# Changing a minibinder against an Oleaceae C2 domain-containing protein

Target, a C2 domain-containing protein from Oleaceae (possibly one domain of it): MVEEEPRAYLSVRLILARDIDGATMNLNGYRRRYQAILWVCPGDEYITDIAFGLPNPCWNCTSQFSIGIYEPYFLHVEVYRIGSKLDPGTSNGIVLVGKTRIPVPKLDHKICGSYVLVRPNYDAASGSGCIAEGQVVIGMETGRL

Starting binder: RVTITDEHLEEAKKAYEEEPGKKVKFKDPDGKEFILSMDYDEDTNVIARYLEYKGRRSKLAVN

A model of the two together, with the target as the first chain:
């Protein structure tokens, strides 16, 4: 039988997003709904509850992922605005606000940082590239399983 | 918000090759000023990219 390789955990605390979704101001000031999706390996995703409010929605949630110890890993984070079918700019009421790809810290490390959210620049007149707007504040801790 | 082009990213990479941590100032198409730099990050053992905008420095993922 194949012997199991040593494994590690990555614990992720997604605290909040900051200064996001600052396009056209919502004139009524009512709460936009935001959800984040986090993963290291495709197919093993953590989806947050909905957080409310511009421009700094707060989840303060924790998720854990199993990782190996011999190769670099990256945490992927995508933040979405969840709306109704009446929300401009989407047919399904879900809009990508921004995403980031964060290198996982060395084993037995704990870090906390602010990471820029980027999204594709869909305006062809602006050329290629990305739009950087807002950040997520994320704590990450690695340890042995 | 700032718009970062592929040309900005390439210039920042070339600056890193000359001097790790070198800050390069840019202006986006809307005239907004920002700074990119790349440097080694000991906590993760990767070359990290940083964005400075309106006095805040944060890590920026590529692609």
């Amino acid at each position: 039988m194949v012997e199991e390789e040593p494994r590690a955990y990555l614990s992720v605390r997604l605290i909040l997003a900051r200064d996001i979704d600052g396009a056209t101001m919502n004139l009524n000031g009512y709460r936009r709904r935001y959800q984040a999706i986090l993963w290291v390996c495709p197919g093993d995703e953590y989806i947050t509850d909905i957080a409310f409010g511009l421009p700094n929605p707060c989840w303060n949630c924790t998720s854990q992922f199993s990782i190996g110890i011999y190769e670099p890993y990256f945490l992927h984070v995508e933040v979405y605005r969840i709306g109704s079918k009446l929300d401009p700019g989407t047919s399904n009421g879900i809009v990508l606000v921004g995403k980031t790809r964060i290198p996982v810290p060395k084993l037995d490390h704990k870090i906390c940082g602010s990471y820029v959210l980027v999204r594709p620049n869909y305006d062809a007149a602006s050329g290629s590239g990305c739009i950087a707007e807002g950040q997520v504040v994320i704590g990450m801790e690695t340890g042995r399983l | 918000r700032v718009t970062i082009t592929d040309e900005h990213l390439e210039e920042a990479k070339k600056a890193y090759e000359e001097e790790p941590g070198k800050k390069v100032k840019f202006k986006d198409p809307d005239g907004k000023e920002f700074i990119l730099s790349m440097d080694y990050d000991e906590d993760t053992n990767v070359i990290a990219r940083y964005l400075e905008y309106k006095g805040r420095r944060s890590k920026l993922a590529v692609n």

Every structure and binding outcome here is a computed prediction, with no measurement behind it.

1. What happens on changing the binder's leucine 60 to glycine? The mutant ranks far lower than its parent, the best design so far, which stays in place. Leu60 sits in a loop against target Val116, and without it the binder has no reliable placement. Lost hydrophobic contact and a looser backbone could both contribute.

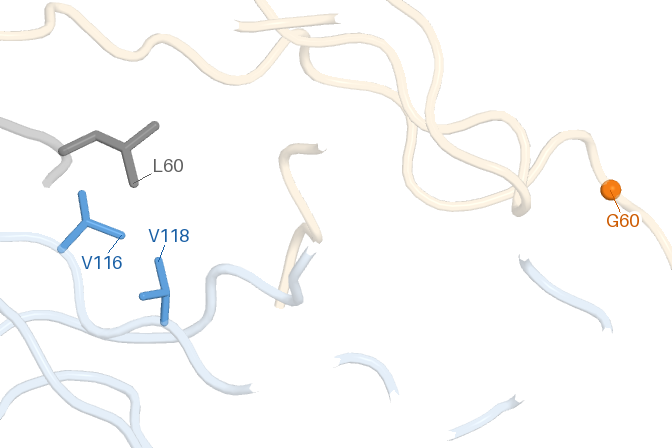
Leucine 60 to glycine, overlaid on the parent's pose near target Val116 and Val118, with the old side chain gray, the new residue orange and the target's residues blue. These views use one predicted model apiece and draw its polar contacts as dashes; some don't hold up in repeat predictions, and the text doesn't count them.

2. How does the binder's first strand take valine 2 to isoleucine with isoleucine 4 to alanine? Predicted affinity falls sharply. In the parent, these positions form backbone hydrogen bonds with target Ala132 and Cys130, respectively, but the mutant cannot be placed with confidence. Alanine favors strands less than isoleucine does and may weaken that pairing, though neither change is tested alone.

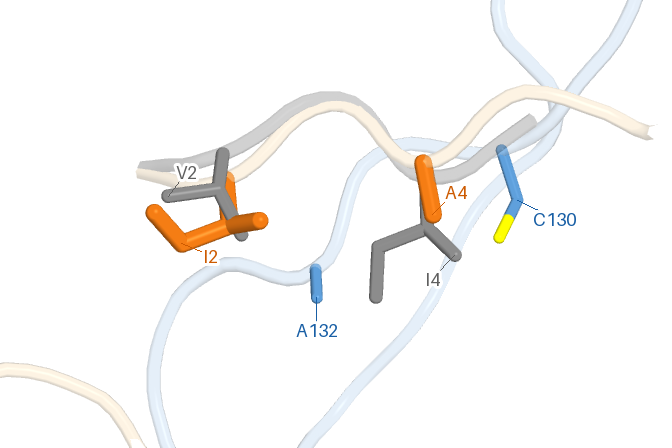
Valine 2 to isoleucine and isoleucine 4 to alanine, beside target Cys130 and Ala132.

3. What about aspartate 6 to glutamate with serine 58 to valine? The pair is expected to hurt badly. The binder's Asp6, in the first helix, hydrogen-bonds to target Ser128, while its Ser58, in the fifth strand, grazes target Ser114, Val116 and Gln135. The mutant's modelled complex is too uncertain to reveal the cause.

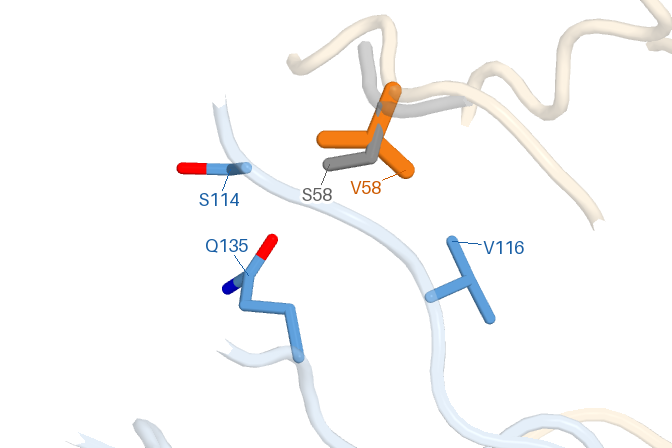
Serine 58 to valine, near target Ser114, Val116 and Gln135.

4. Where do valine 2 to isoleucine, threonine 5 to serine and alanine 61 to asparagine leave the binder? It ranks lower. Position 2 keeps its backbone bond to target Ala132, and position 5 still skims target Gly129. Loop residue 61 trades packing against target Thr100 for a hydrogen bond to the backbone of target Arg101, and binder Thr3 gains contact with target Ile131. These contacts do not explain the drop.

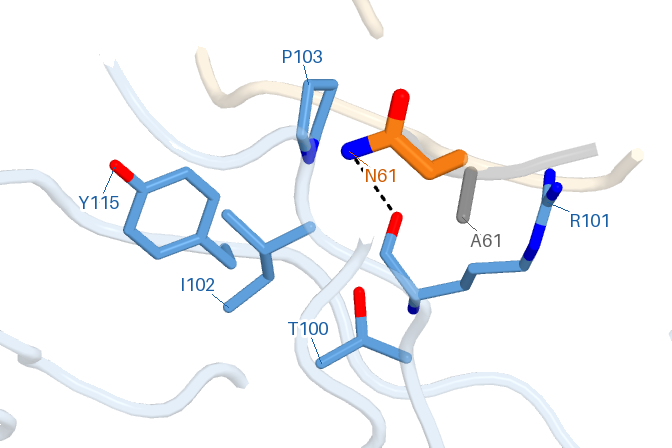
Alanine 61 to asparagine, among target Thr100, Arg101, Pro103 and Tyr115.

5. Does arginine 56 to tyrosine help or hurt? It is expected to hurt. Binder Arg56, in the fifth strand, lies near the similarly charged target Arg18, whereas tyrosine makes no lasting target contact. Relieving that repulsion might seem useful, but the arginine may also be attracted to the neighboring target Asp19.

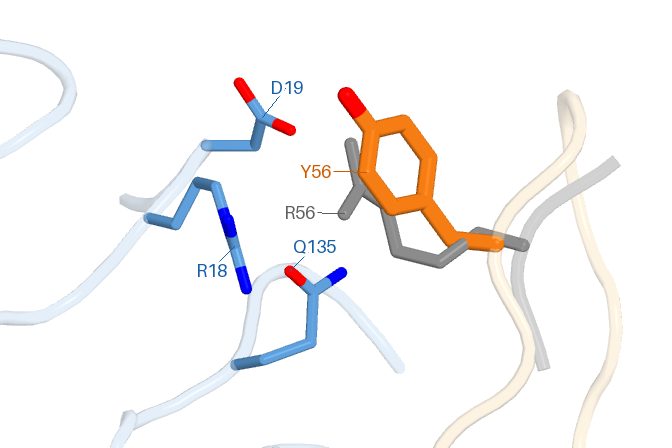
Arginine 56 to tyrosine, near target Arg18, Asp19 and Gln135.

6. What follows from glutamate 42 to arginine with aspartate 43 to asparagine? Predicted affinity falls steeply. Both original loop residues use their backbones to hydrogen-bond with target Lys106, and binder Asp43 also rests against target Ile111. No dependable complex emerges for the mutant, perhaps because an acidic loop turns positive beside a lysine.

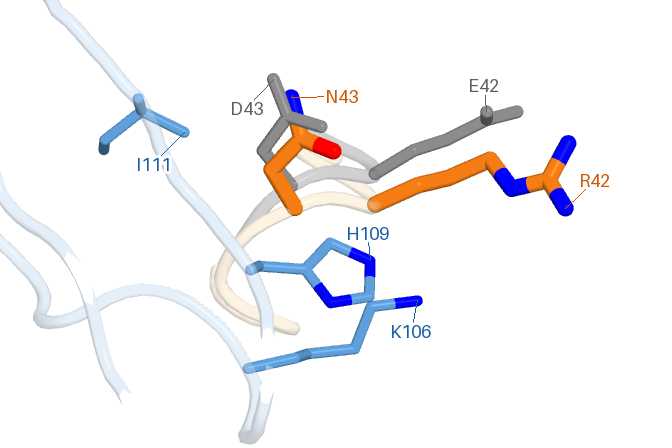
Glutamate 42 to arginine and aspartate 43 to asparagine, by target Lys106, His109 and Ile111.

7. And aspartate 43 to tryptophan, on its own? This mutant ranks far lower. Its position on the target is uncertain, so the contacts with target Lys106 and Ile111 cannot be followed. The large ring may not fit where aspartate does, or the loop may need the negative charge.

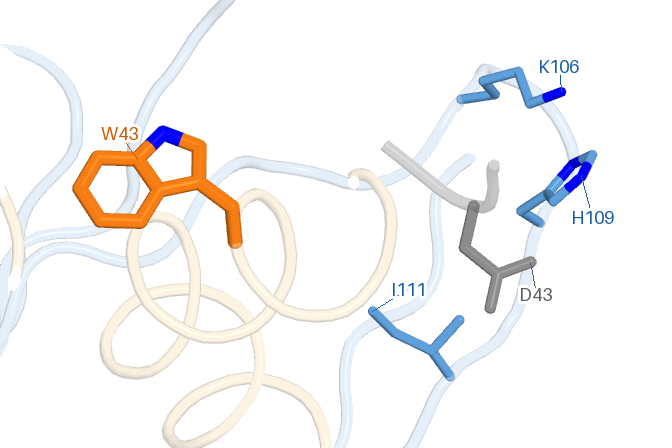
Aspartate 43 to tryptophan, overlaid on the parent's pose by target Lys106, His109 and Ile111.

8. How does alanine 61 to leucine fare? Predicted affinity falls. Alanine lies against target Thr100 and Arg101, while leucine keeps Arg101, leaves Thr100 and reaches target Ile102 and Pro103. The added hydrophobic contact looks suitable, so the contacts offer no clear reason for the loss.

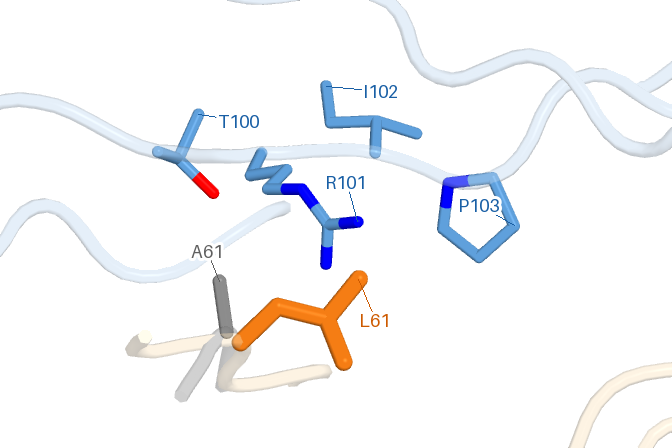
Alanine 61 to leucine, beside target Thr100, Arg101, Ile102 and Pro103.

9. What do aspartate 6 to glutamine and serine 58 to threonine do together? They are expected to hurt. Binder Gln6 lacks the hydrogen bond to target Ser128 and only brushes that loop. Binder Thr58 packs more closely than serine, against target Ser114, Tyr115 and Val116, and binder Val62 meets target Pro103. The lost hydrogen bond may outweigh this new packing.

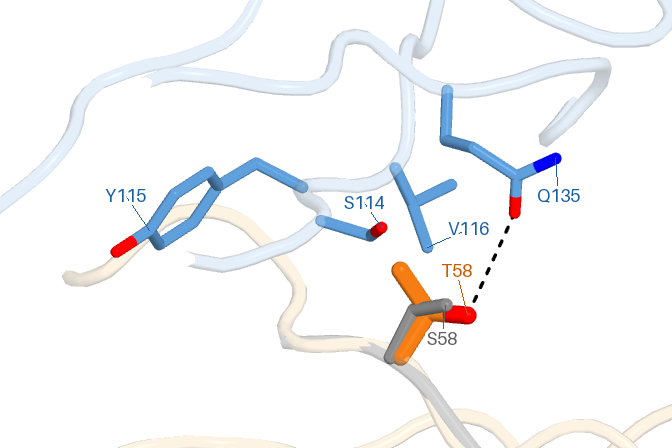
Serine 58 to threonine, with target Ser114, Tyr115, Val116 and Gln135.

10. What comes of arginine 1 to glycine? Predicted affinity rises sharply, and this mutant replaces the starting binder as parent. At the binder's tip, Arg1 leans on target Ile131 and Glu133 but brings its positive charge close to target Arg119. Glycine hardly touches the surface, so relief from repulsion plausibly outweighs the lost packing. Elsewhere, binder Ile4 settles against target Ala132, and binder Ser58 gains packing and a hydrogen bond with target Ser114.

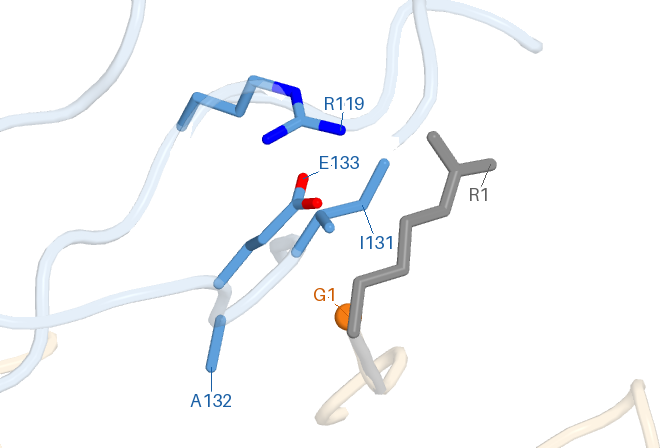
Arginine 1 to glycine, near target Arg119, Ile131, Ala132 and Glu133.

11. How does this parent respond to lysine 14 to glutamine, serine 58 to leucine and alanine 61 to phenylalanine? The mutant ranks higher, and all three changes carry forward. Helix position 14 has no steady target contact either way. Binder Leu58 exchanges the hydrogen bond to target Ser114 for packing against target Val116 and Gln135. Binder Phe61 keeps contact with target Arg101 and adds target Pro103 and Tyr115, both good partners for an aromatic ring. Binder Arg56 is no longer close to target Arg18, while binder Asp43 loses target His109 and binder Lys59 loses its backbone bond to target Ser114. Better hydrophobic packing is a plausible cause, but no single change can claim the gain.

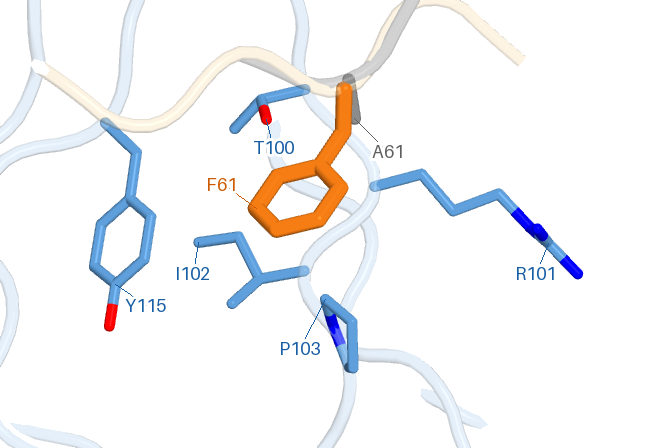
Alanine 61 to phenylalanine, among target Arg101, Ile102, Pro103 and Tyr115.

12. What if glycine 1 to arginine and phenylalanine 61 to alanine restore those starting residues? The combination is expected to hurt greatly. Binder Arg1 again approaches target Arg119, and Ala61 no longer reaches target Pro103 or Tyr115. The parent's salt bridge from binder Arg56 to target Asp19 also disappears. New contacts from binder Asp6 to target Ser128 and Gly129, and from binder Thr44 to target Val104, apparently cannot compensate.

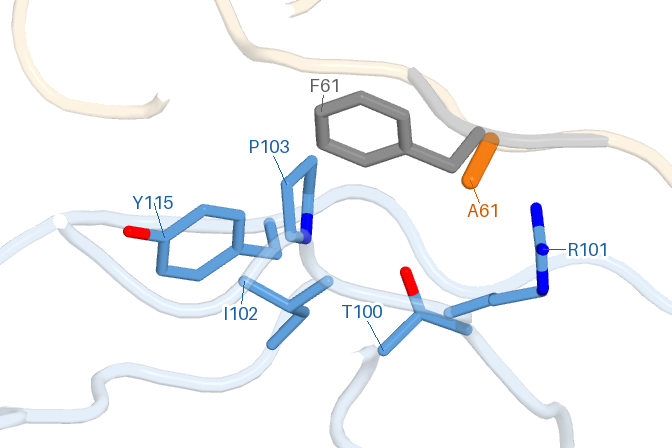
Phenylalanine 61 to alanine, among target Arg101, Ile102, Pro103 and Tyr115.

13. Where does threonine 44 to phenylalanine with arginine 56 to glutamine rank? It comes far below the parent. There, the binder's loop residue Thr44 nestles against target Pro103 and Pro105, and its Arg56 pairs with target Asp19. The mutant has no trustworthy bound arrangement, and crowding at the prolines, loss of the charge pair or both could be responsible.

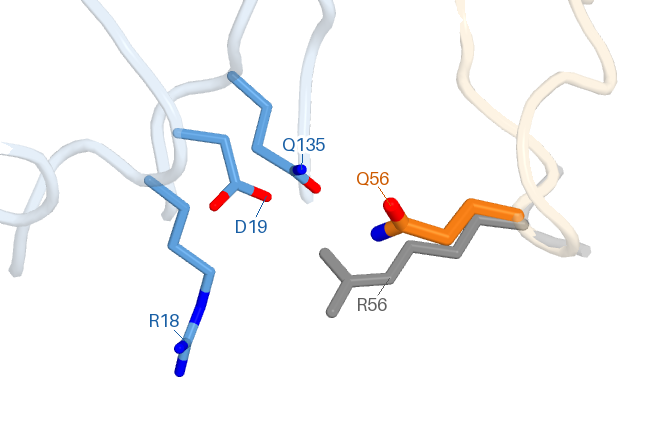
Arginine 56 to glutamine, overlaid on the parent's pose near target Arg18, Asp19 and Gln135.

14. What is the effect of valine 2 to isoleucine with asparagine 45 to aspartate? The pair is expected to help, and the mutant becomes the parent. Binder Ile2 retains the backbone bond to target Ala132, position 45 in the fourth strand still lies against target Lys106, and binder Asp43 regains target His109. A negative charge may suit the lysine, although no salt bridge is seen and the two changes are not separated.

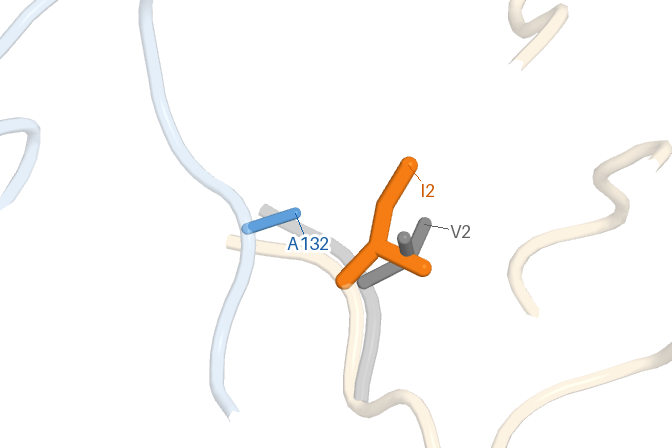
Valine 2 to isoleucine, beside target Ala132.

15. Which way does lysine 59 to valine move the prediction? Predicted affinity falls. Either residue, in the binder's fifth strand, contacts target Tyr115 and forms a backbone hydrogen bond with target Val116. The contacts leave the difference unexplained.

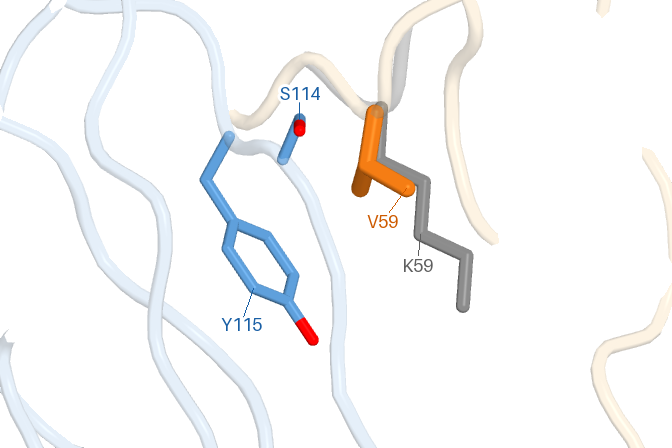
Lysine 59 to valine, near target Ser114 and Tyr115.

16. How do isoleucine 2 to tyrosine and valine 46 to alanine turn out? The mutant ranks lower and is set aside. Binder Tyr2 keeps the backbone bond to target Ala132, but Ala46, in the fourth strand, loses valine's contact with target Pro103. Binder Glu42 and Asp43 lose their backbone bonds to target Lys106, and binder Thr3 leaves target Ile131. These losses seem to outweigh new packing of binder Ile4 against target Ala132 and a hydrogen bond from binder Tyr53 to target Asp19.

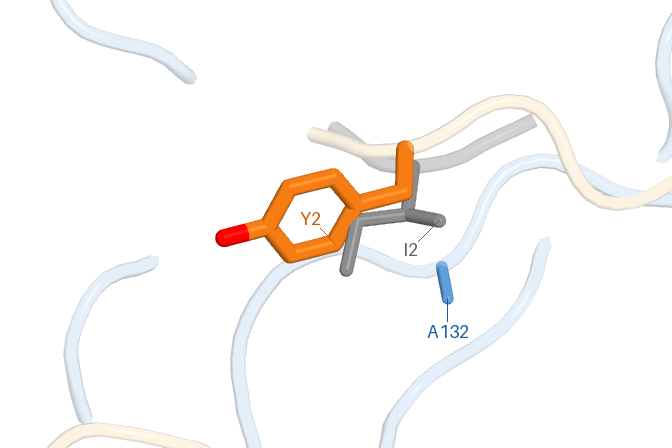
Isoleucine 2 to tyrosine, beside target Ala132.

The best design is mutant 14, which ranks far higher than the start and has a confidently predicted interface. It carries arginine 1 to glycine, valine 2 to isoleucine, lysine 14 to glutamine, asparagine 45 to aspartate, serine 58 to leucine and alanine 61 to phenylalanine.

Final binder: GITITDEHLEEAKQAYEEEPGKKVKFKDPDGKEFILSMDYDEDTDVIARYLEYKGRRLKLFVN

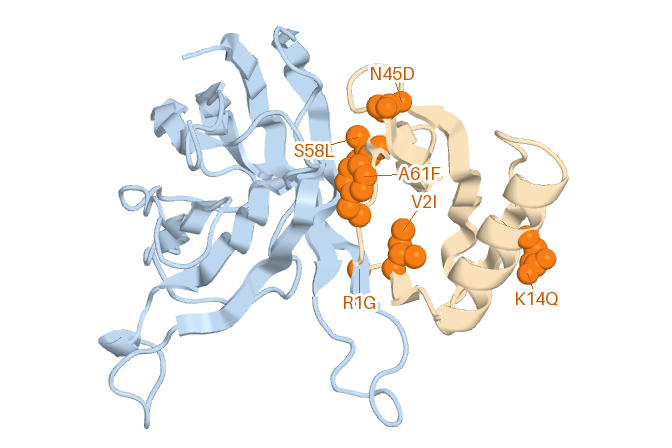
The final complex, with the target pale blue, the binder pale orange and side chains that differ from the start as orange spheres.

The predictions favor a binder that pairs its backbone with the target's: binder positions 2 and 4 with target Ala132 and Cys130, position 43 with target Lys106, and position 59 with target Val116. Around these bonds they favor hydrophobic packing, with binder Leu51, Leu58 and Leu60 on target Val116, binder Thr44 and Val46 on target Pro103, and binder Phe61 against target Ile102, Pro103 and Tyr115.

They also favor acidic binder residues at 42, 43 and 45 near target Lys106, arginine at 56 for target Asp19, aspartate at 6 for the target's Ser128 loop, and glycine at 1. Several of these preferences rest on combined changes. Single changes show most directly what the predictions disfavor in the binder: arginine at 1 beside target Arg119, tryptophan at 43 and glycine at 60, and, less severely, tyrosine at 56, valine at 59 and leucine at 61.